# Minibinder design against a Pedobacter histidine kinase/HSP90-like ATPase domain-containing protein

Target sequence: MTTIKNIHPLSAVVLFDLLKREFPDYINTKLDAMLNIDFVHVYNEINVLFPDIIAGTALTISVSDQEITITDNGPDNDFKTALLEEHLTNFIQMKAG

Starting binder: SLSREEREEEEARNLRELKAIKRRLKRAVRLLREGRDPRRTIREGLETAEELERFIASGAYRSPLGALHVLIAEKYAREVRRLRREIERGEGS

Structure prediction before any mutation:
């Protein structure tokens, strides 16, 4: 779990829009891949899915006026989603900070 | 037993090899989706998928970053096999 200060601040709606527009190209460039990336926005949360490589919701983003929190939903002792979380965190820090 | 530097160098070599396998599989999927040279591309893609299987069996991917690239490479290997089956069905019509 990673917590970022929401300095802008970004609303969940604005962050969702930004992620859909920019994050797929960002992450596919980092991984040299052609993965589909799906986003589901519910209230103050955004679920991030990598259906080609991970079952279910890989990461959950919670947005408040003060903080953006990224949660890794991977199985215990699974390091693969932790690396995806790191890339998502870096992307959001570039936009929110 | 290996020193820390030797372990790091071995891990880097293994990761480079894995990334190369992944890139070749990604390329094969791209070419098959574009319909370019399907027989050669299927042959080379299946050969690369076998190379991936040997790499995985060796255990050389045992790092968090390596495991992620294995998942990506396995996705492309499955897609090559799926696209071959589609092409073979199409040839029957």
């Amino acid at each position: 779990m990673t917590t970022i200060k929401n300095i802008h601040p970004l609303s969940a709606v604005v962050l969702f829009d930004l992620l859909k527009r920019e994050f797929p190209d960002y992450i596919n460039t980092k991984l040299d891949a052609m993965l589909n990336i799906d986003f589901v926005h519910v209230y103050n949360e955004i679920n991030v899915l990598f259906p080609d490589i991970i079952a279910g919701t890989a990461l959950t983003i919670s947005v408040s006026d003060q903080e953006i929190t990224i949660t890794d939903n991977g199985p215990d002792n699974d390091f693969k989603t932790a690396l995806l979380e790191e890339h998502l965190t870096n992307f959001i820090q570039m936009k929110a900070g | 037993s290996l020193s820390r530097e030797e372990r790091e160098e071995e891990e880097a070599r293994n990761l480079r090899e894995l990334k190369a396998i992944k890139r070749r599989l990604k390329r094969a999927v791209r070419l098959l989706r574009e319909g370019r040279d399907p027989r050669r591309t299927i042959r080379e893609g299946l050969e690369t998928a076998e190379e991936l299987e040997r790499f995985i069996a060796s255990g050389a991917y045992r790092s968090p970053l390596g495991a992620l690239h294995v998942l990506i490479a396995e996705k492309y290997a499955r897609e090559v096999r799926r696209l071959r089956r589609e092409i073979e069905r199409g040839e029957g019509s």

All structures and effects on binding described here were computed, and none was measured.

## Around the target's D52, K80 and D32

The first mutant changed K to R at position 75, in the binder's helix 3, where the lysine had packed against the target's loop residue D52. The mutation was predicted to compromise affinity for the target. No reliable bound arrangement emerged, so the arginine's contacts were unknown. Keeping a positive charge beside the aspartate was apparently not enough, and the starting binder remained the working design.

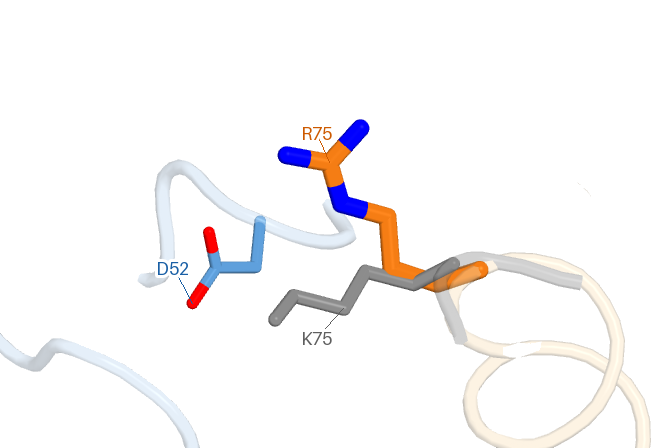
K to R at binder position 75 beside target D52, with the old side chain in gray, the new one in orange and target residues in blue. Only one of the repeated predictions is pictured each time, with dashes for its possible hydrogen bonds; the text counts only contacts that most of the models share.

Also in helix 3, a double mutant changed A to R at position 67 and L to R at position 71. A67 had rested on the target's K80, and L71 on its I53 and K80. Where both were made, predicted affinity slipped, and the binder could not be placed with confidence. Two long cations beside a target lysine may have brought repulsion or crowding, though neither could be blamed individually.

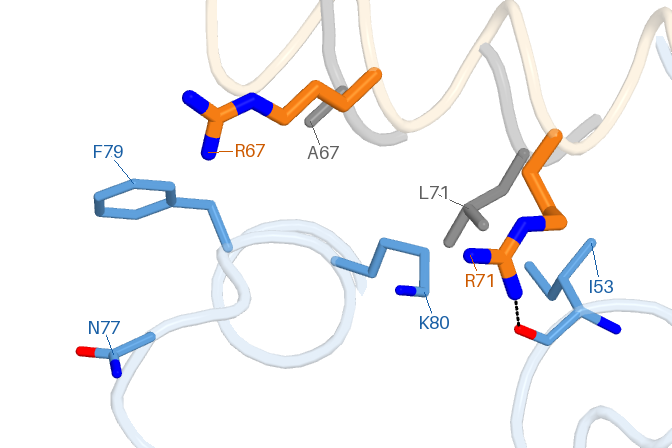
A to R at position 67 and L to R at position 71, with target I53, N77, F79 and K80.

In helix 1, K went to G at position 22. The lysine had hydrogen bonded to the backbone of the target's L31 and D32 and packed against D32. Binding-wise, this variant was modelled as impaired, with no dependable picture of the complex. Glycine has no side chain to make those bonds and tends to destabilize helices, either of which could explain the loss.

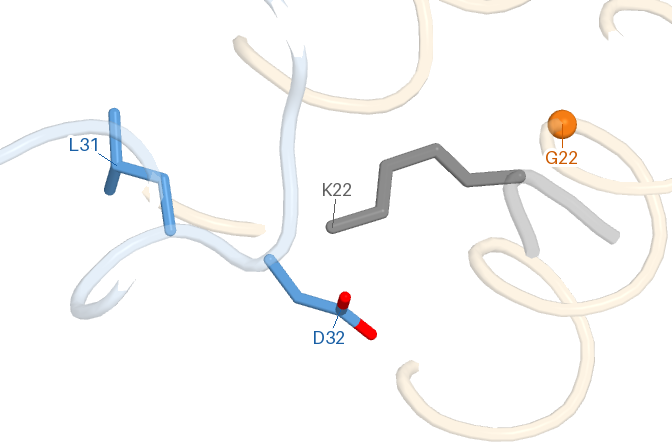
K to G at position 22, with target L31 and D32.

Position 71 was then changed alone, from L to K, replacing the leucine that lay on the target's I53 and K80. Predicted binding of the target remained comparable. The lysine touched the same residues, probably using its hydrocarbon stem much as leucine had. A positive charge was therefore tolerable here, but the working design kept L71.

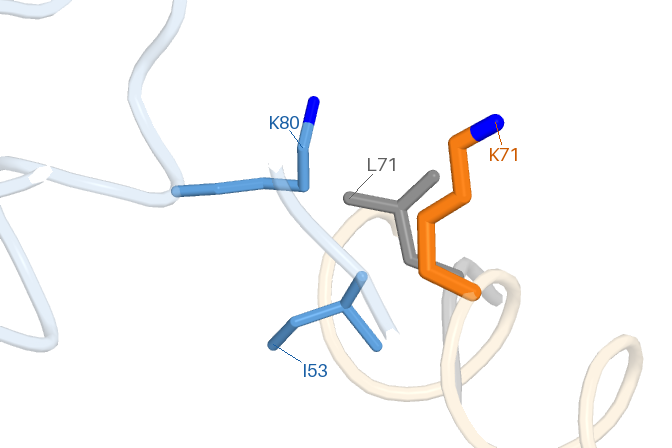
L to K at position 71, with target I53 and K80.

The next mutation was K to Y at position 75, where the lysine's partner had been the target's D52. After it, the binder showed a large predicted gain in affinity over the working design. The tyrosine still packed on D52 and also reached the target's L35 and I53. An aromatic ring probably covered these nonpolar side chains better than lysine or arginine could. This mutant became the working design.

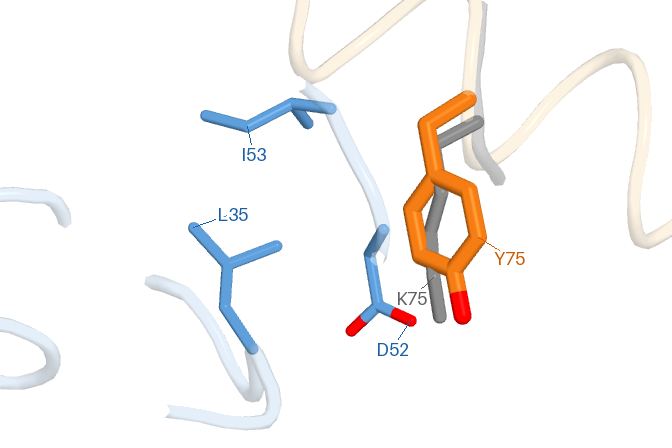
K to Y at position 75, with target L35, D52 and I53.

## Nonpolar contacts and outlying positions

One mutant combined V to I at position 29 in helix 1 with L to I at position 68 in helix 3. V29 had touched the target's M34, and L68, in the current working design, its L83. The pair was predicted to weaken affinity. I29 kept M34, I68 touched both L83 and L84, and the binder's I72 picked up the target's A33. These added contacts did not explain the decline, although the altered side-chain shapes may have fitted less comfortably.

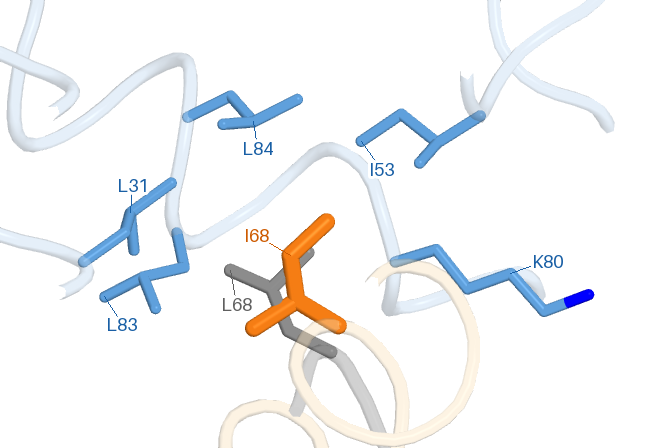
L to I at position 68, with target L31, I53, K80, L83 and L84.

At position 19 in helix 1, K was changed to R, at a site with no consistent target contact. With this mutation, computed affinity was preserved. The arginine stayed clear of the target too, as seemed reasonable for a like-charged swap outside the interface, and it was not adopted.

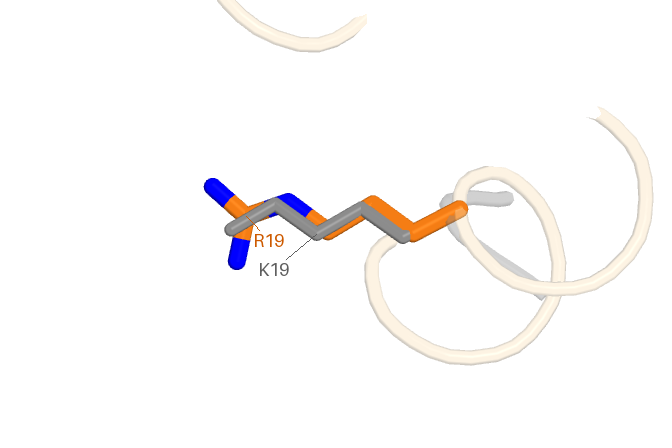
K to R at position 19, with no target residue near enough to draw.

Another mutant paired L to M at position 65, in the loop before helix 3, with Y to F at position 75. L65 had packed on the target's L83, and Y75 on its L35, D52 and I53. In predicted binding, the variant was essentially unchanged. M65 kept L83, while F75 kept L35 and D52 but lost I53. This suggested that the ring mattered more than the hydroxyl at position 75, unless the methionine masked a loss. Neither mutation was carried forward.

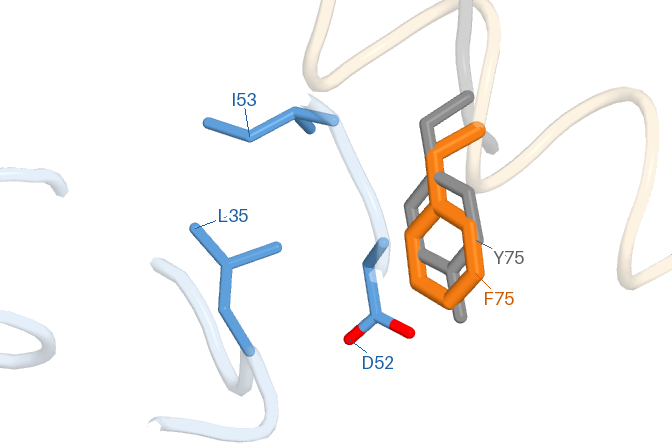
Y to F at position 75, with target L35, D52 and I53.

In helix 2, E went to R at position 47, where the glutamate had made no lasting contact with the target. Modelled binding stayed about level. The arginine found no target partner either, so the charge reversal was probably too remote to matter. The working design kept E47.

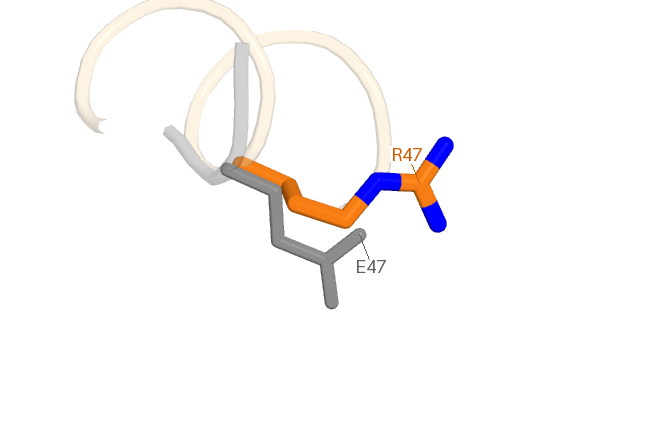
E to R at position 47, with no target residue near enough to draw.

## The target's L31 and L83 patch and its surroundings

The mutations K to L at position 26 and L to F at position 68 were made together. K26, in helix 1, had formed a salt bridge with the target's D32 and packed along D32, A33 and M34, while L68 had touched its L83. Afterwards, the binder showed a large loss in predicted affinity relative to the working design. L26 kept A33 and M34 but lost D32, and F68 spread across the target's L31, I53, K80, L83 and L84. Elsewhere, the binder's I72 gained A33 and its V29 lost M34. The missing salt bridge, a ring that shifted the binder, or both could have been responsible.

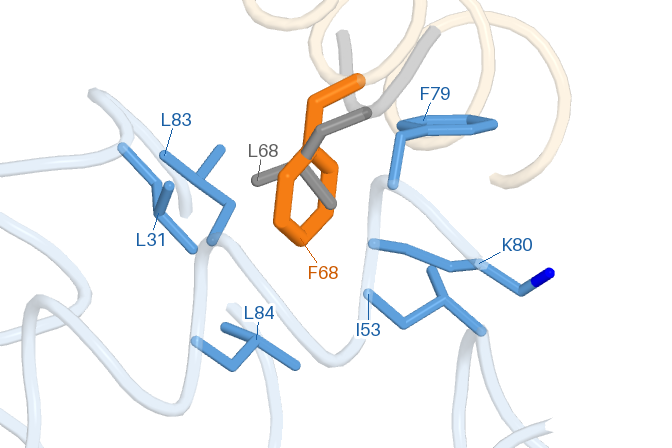
L to F at position 68, with target L31, I53, F79, K80, L83 and L84.

The following mutant changed L to W at position 68 and L to Y at position 71. The leucines had lain on the target's L83 and on its I53 and K80, respectively. These mutations were predicted to compromise affinity severely. W68 touched L31, I53, K80, L83 and L84, whereas Y71 kept only K80. Two large rings one helical turn apart may have crowded the interface, and touching more residues had again failed to yield a better prediction.

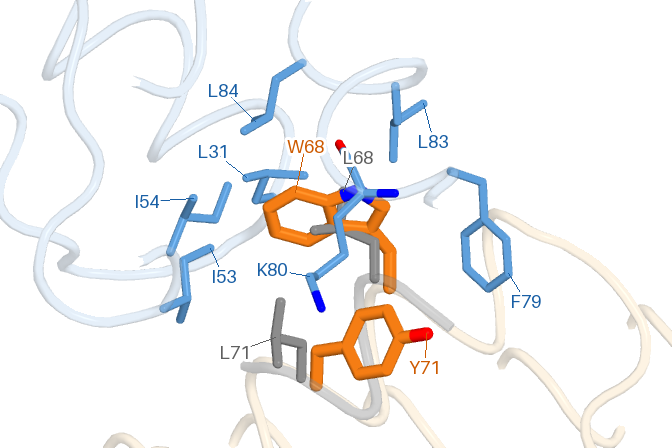
L to W at position 68 and L to Y at position 71, with target L31, I53, I54, F79, K80, L83 and L84.

In the loop before helix 3, Y was changed to F at position 61, which had no persistent contact with the target. Here the binder's expected affinity held steady. The phenylalanine also remained off the interface, so the hydroxyl seemed to contribute little to binding. Y61 stayed in the working design.

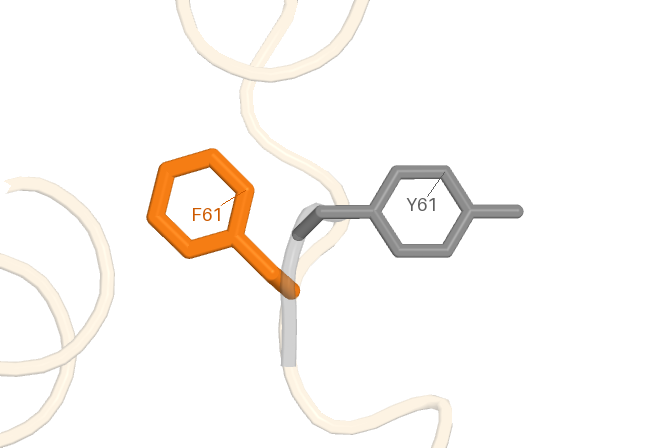
Y to F at position 61, with no target residue near enough to draw.

At position 72 in helix 3, I went to R. The isoleucine had sat against the target's L31, L35 and I53. Binding-wise, the variant was predicted to be badly impaired, and no trustworthy complex was obtained. A long, charged side chain would probably have been costly to bury among these aliphatic residues.

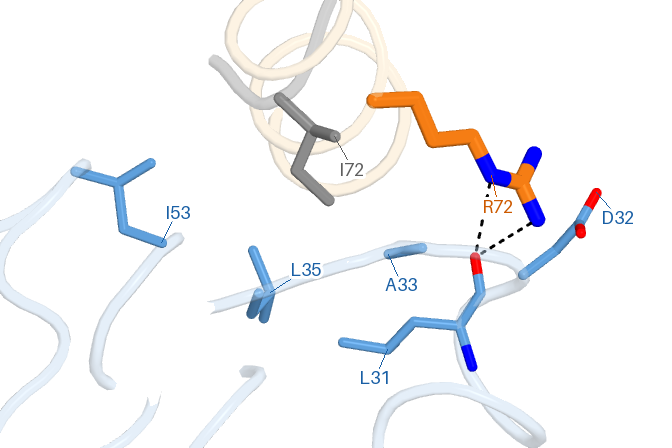
I to R at position 72, with target L31, D32, A33, L35 and I53.

A further helix 3 mutant combined L to H at position 68 with Y to F at position 76. L68 had touched the target's L83, and Y76 had packed on its M34 and hydrogen bonded to that residue's backbone. Predicted binding deteriorated sharply. H68 still touched L83, F76 packed on A33 and M34 without the hydrogen bond, and the binder's P64 lost the target's F79. Both a polar ring on a nonpolar patch and the missing hydroxyl were plausible causes, and this mutant could not separate them.

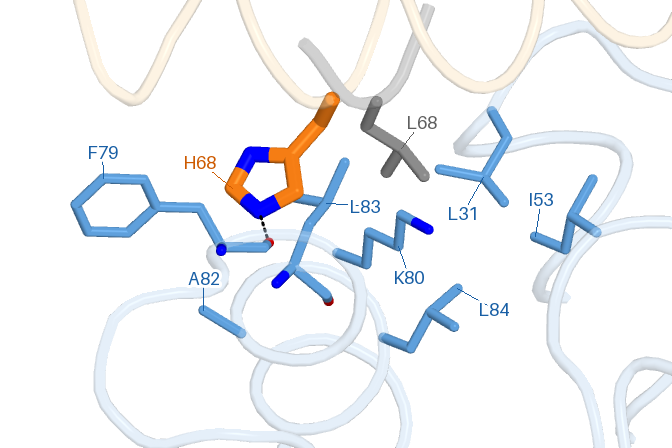
L to H at position 68, with target L31, I53, F79, K80, A82, L83 and L84.

Next came L to G at loop position 65 together with H to Y at position 69 in helix 3. L65 had packed on the target's L83, while H69 had only grazed its L31. After these mutations, the binder showed a predicted gain in affinity over the working design. G65 made no regular contact, but Y69 packed on both L31 and L83. The binder's K22 gained a salt bridge with the target's D32, and its P64 lost F79. The tyrosine may have taken over L83 as the glycine made room, although neither was tested alone. Both were carried into the new working design.

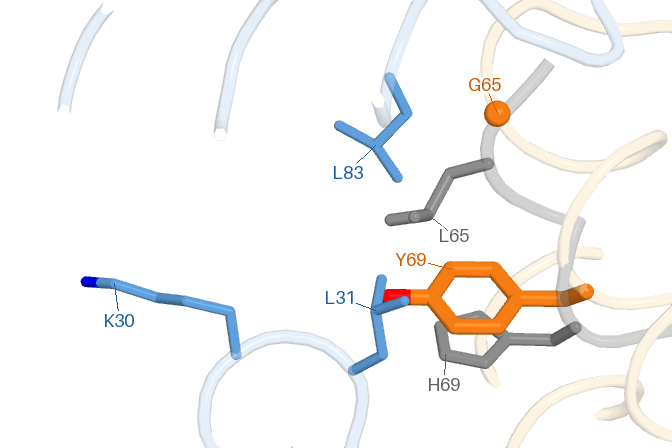
H to Y at position 69 and L to G at position 65, with target K30, L31 and L83.

## Along the target's D32 to L35 loop

One mutant joined K to V at position 26 with I to Y at position 72. K26 had made the salt bridge to the target's D32 and packed along D32, A33 and M34, and I72 had touched its L31, L35 and I53. The pair was predicted to reduce affinity greatly, and the binder's placement was uncertain. Valine could not form the salt bridge, and tyrosine, like arginine before it, may have been too large and polar for position 72. Their separate effects were unknown.

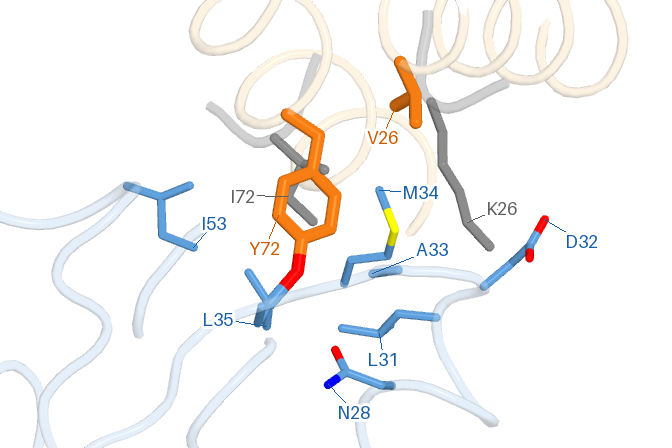
K to V at position 26 and I to Y at position 72, with target N28, L31, D32, A33, M34, L35 and I53.

Position 26 was also changed alone, from K to W, removing the lysine that paired with the target's D32 and lay along A33 and M34. Where this mutation was made, predicted affinity fell steeply. The tryptophan touched only M34, and the binder's Y69 lost the target's L83. Every replacement tried for K26 had removed its charge, so the salt bridge was a likely common factor, though the ring's bulk may have added to the loss here.

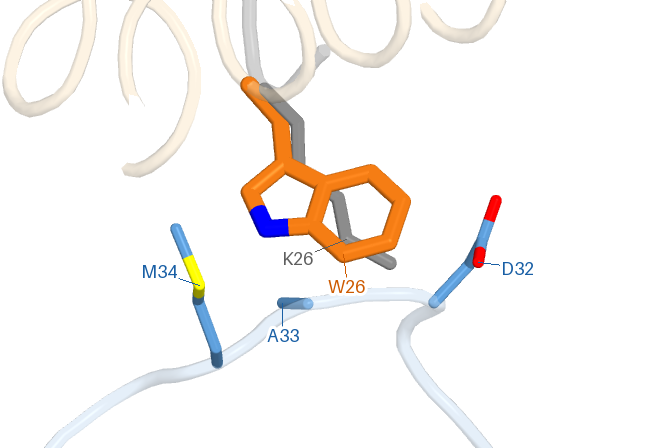
K to W at position 26, with target D32, A33 and M34.

## The resulting design

The best design carried K to Y at position 75, L to G at position 65 and H to Y at position 69. It was predicted to bind far better than the starting binder, with a confidently modelled interface.

Final binder: SLSREEREEEEARNLRELKAIKRRLKRAVRLLREGRDPRRTIREGLETAEELERFIASGAYRSPGGALYVLIAEYYAREVRRLRREIERGEGS

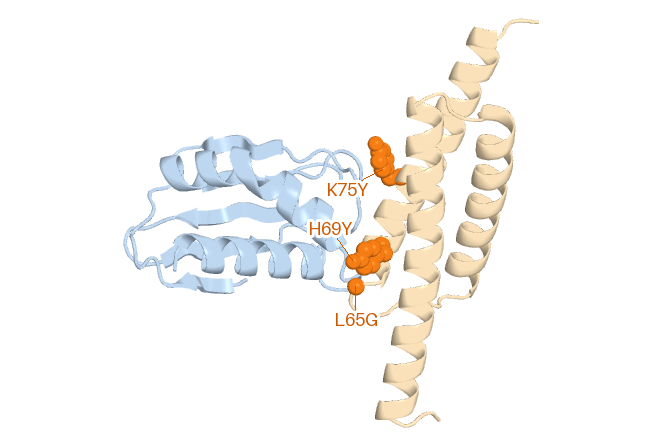
The whole final complex, with the target in pale blue, the binder in pale orange and the side chains that differ from the start as orange spheres.

## What the target wanted from a binder

On helix 1, the predictions favored lysines at positions 22 and 26. Both formed salt bridges with the target's D32 in the final design, and K22 also hydrogen bonded to the backbone of L31 and D32. The binder's V29 and Y76 packed on the target's M34, with Y76 adding a backbone hydrogen bond that seemed worth keeping.

On helix 3, they favored moderate-sized aliphatic side chains at the center: L68 against the target's L31, L83 and L84, and I72 against its L31, L35 and I53. Aromatic rings suited the flanks, most clearly at position 75 over L35, D52 and I53, and probably at position 69 over L31 and L83, in company with G65. Position 71 accepted leucine or lysine, A67 rested on the target's K80, and the binder's R78 hydrogen bonded to the backbone of D52.

The predictions disfavored removing either helix 1 lysine, placing arginine at position 72 or 75, and pairing arginines at 67 and 71. Every mutant with a ring at position 68 or 72 also fared much worse, though each carried a second mutation. The changes tried at positions 19, 47 and 61, away from the interface, made little predicted difference.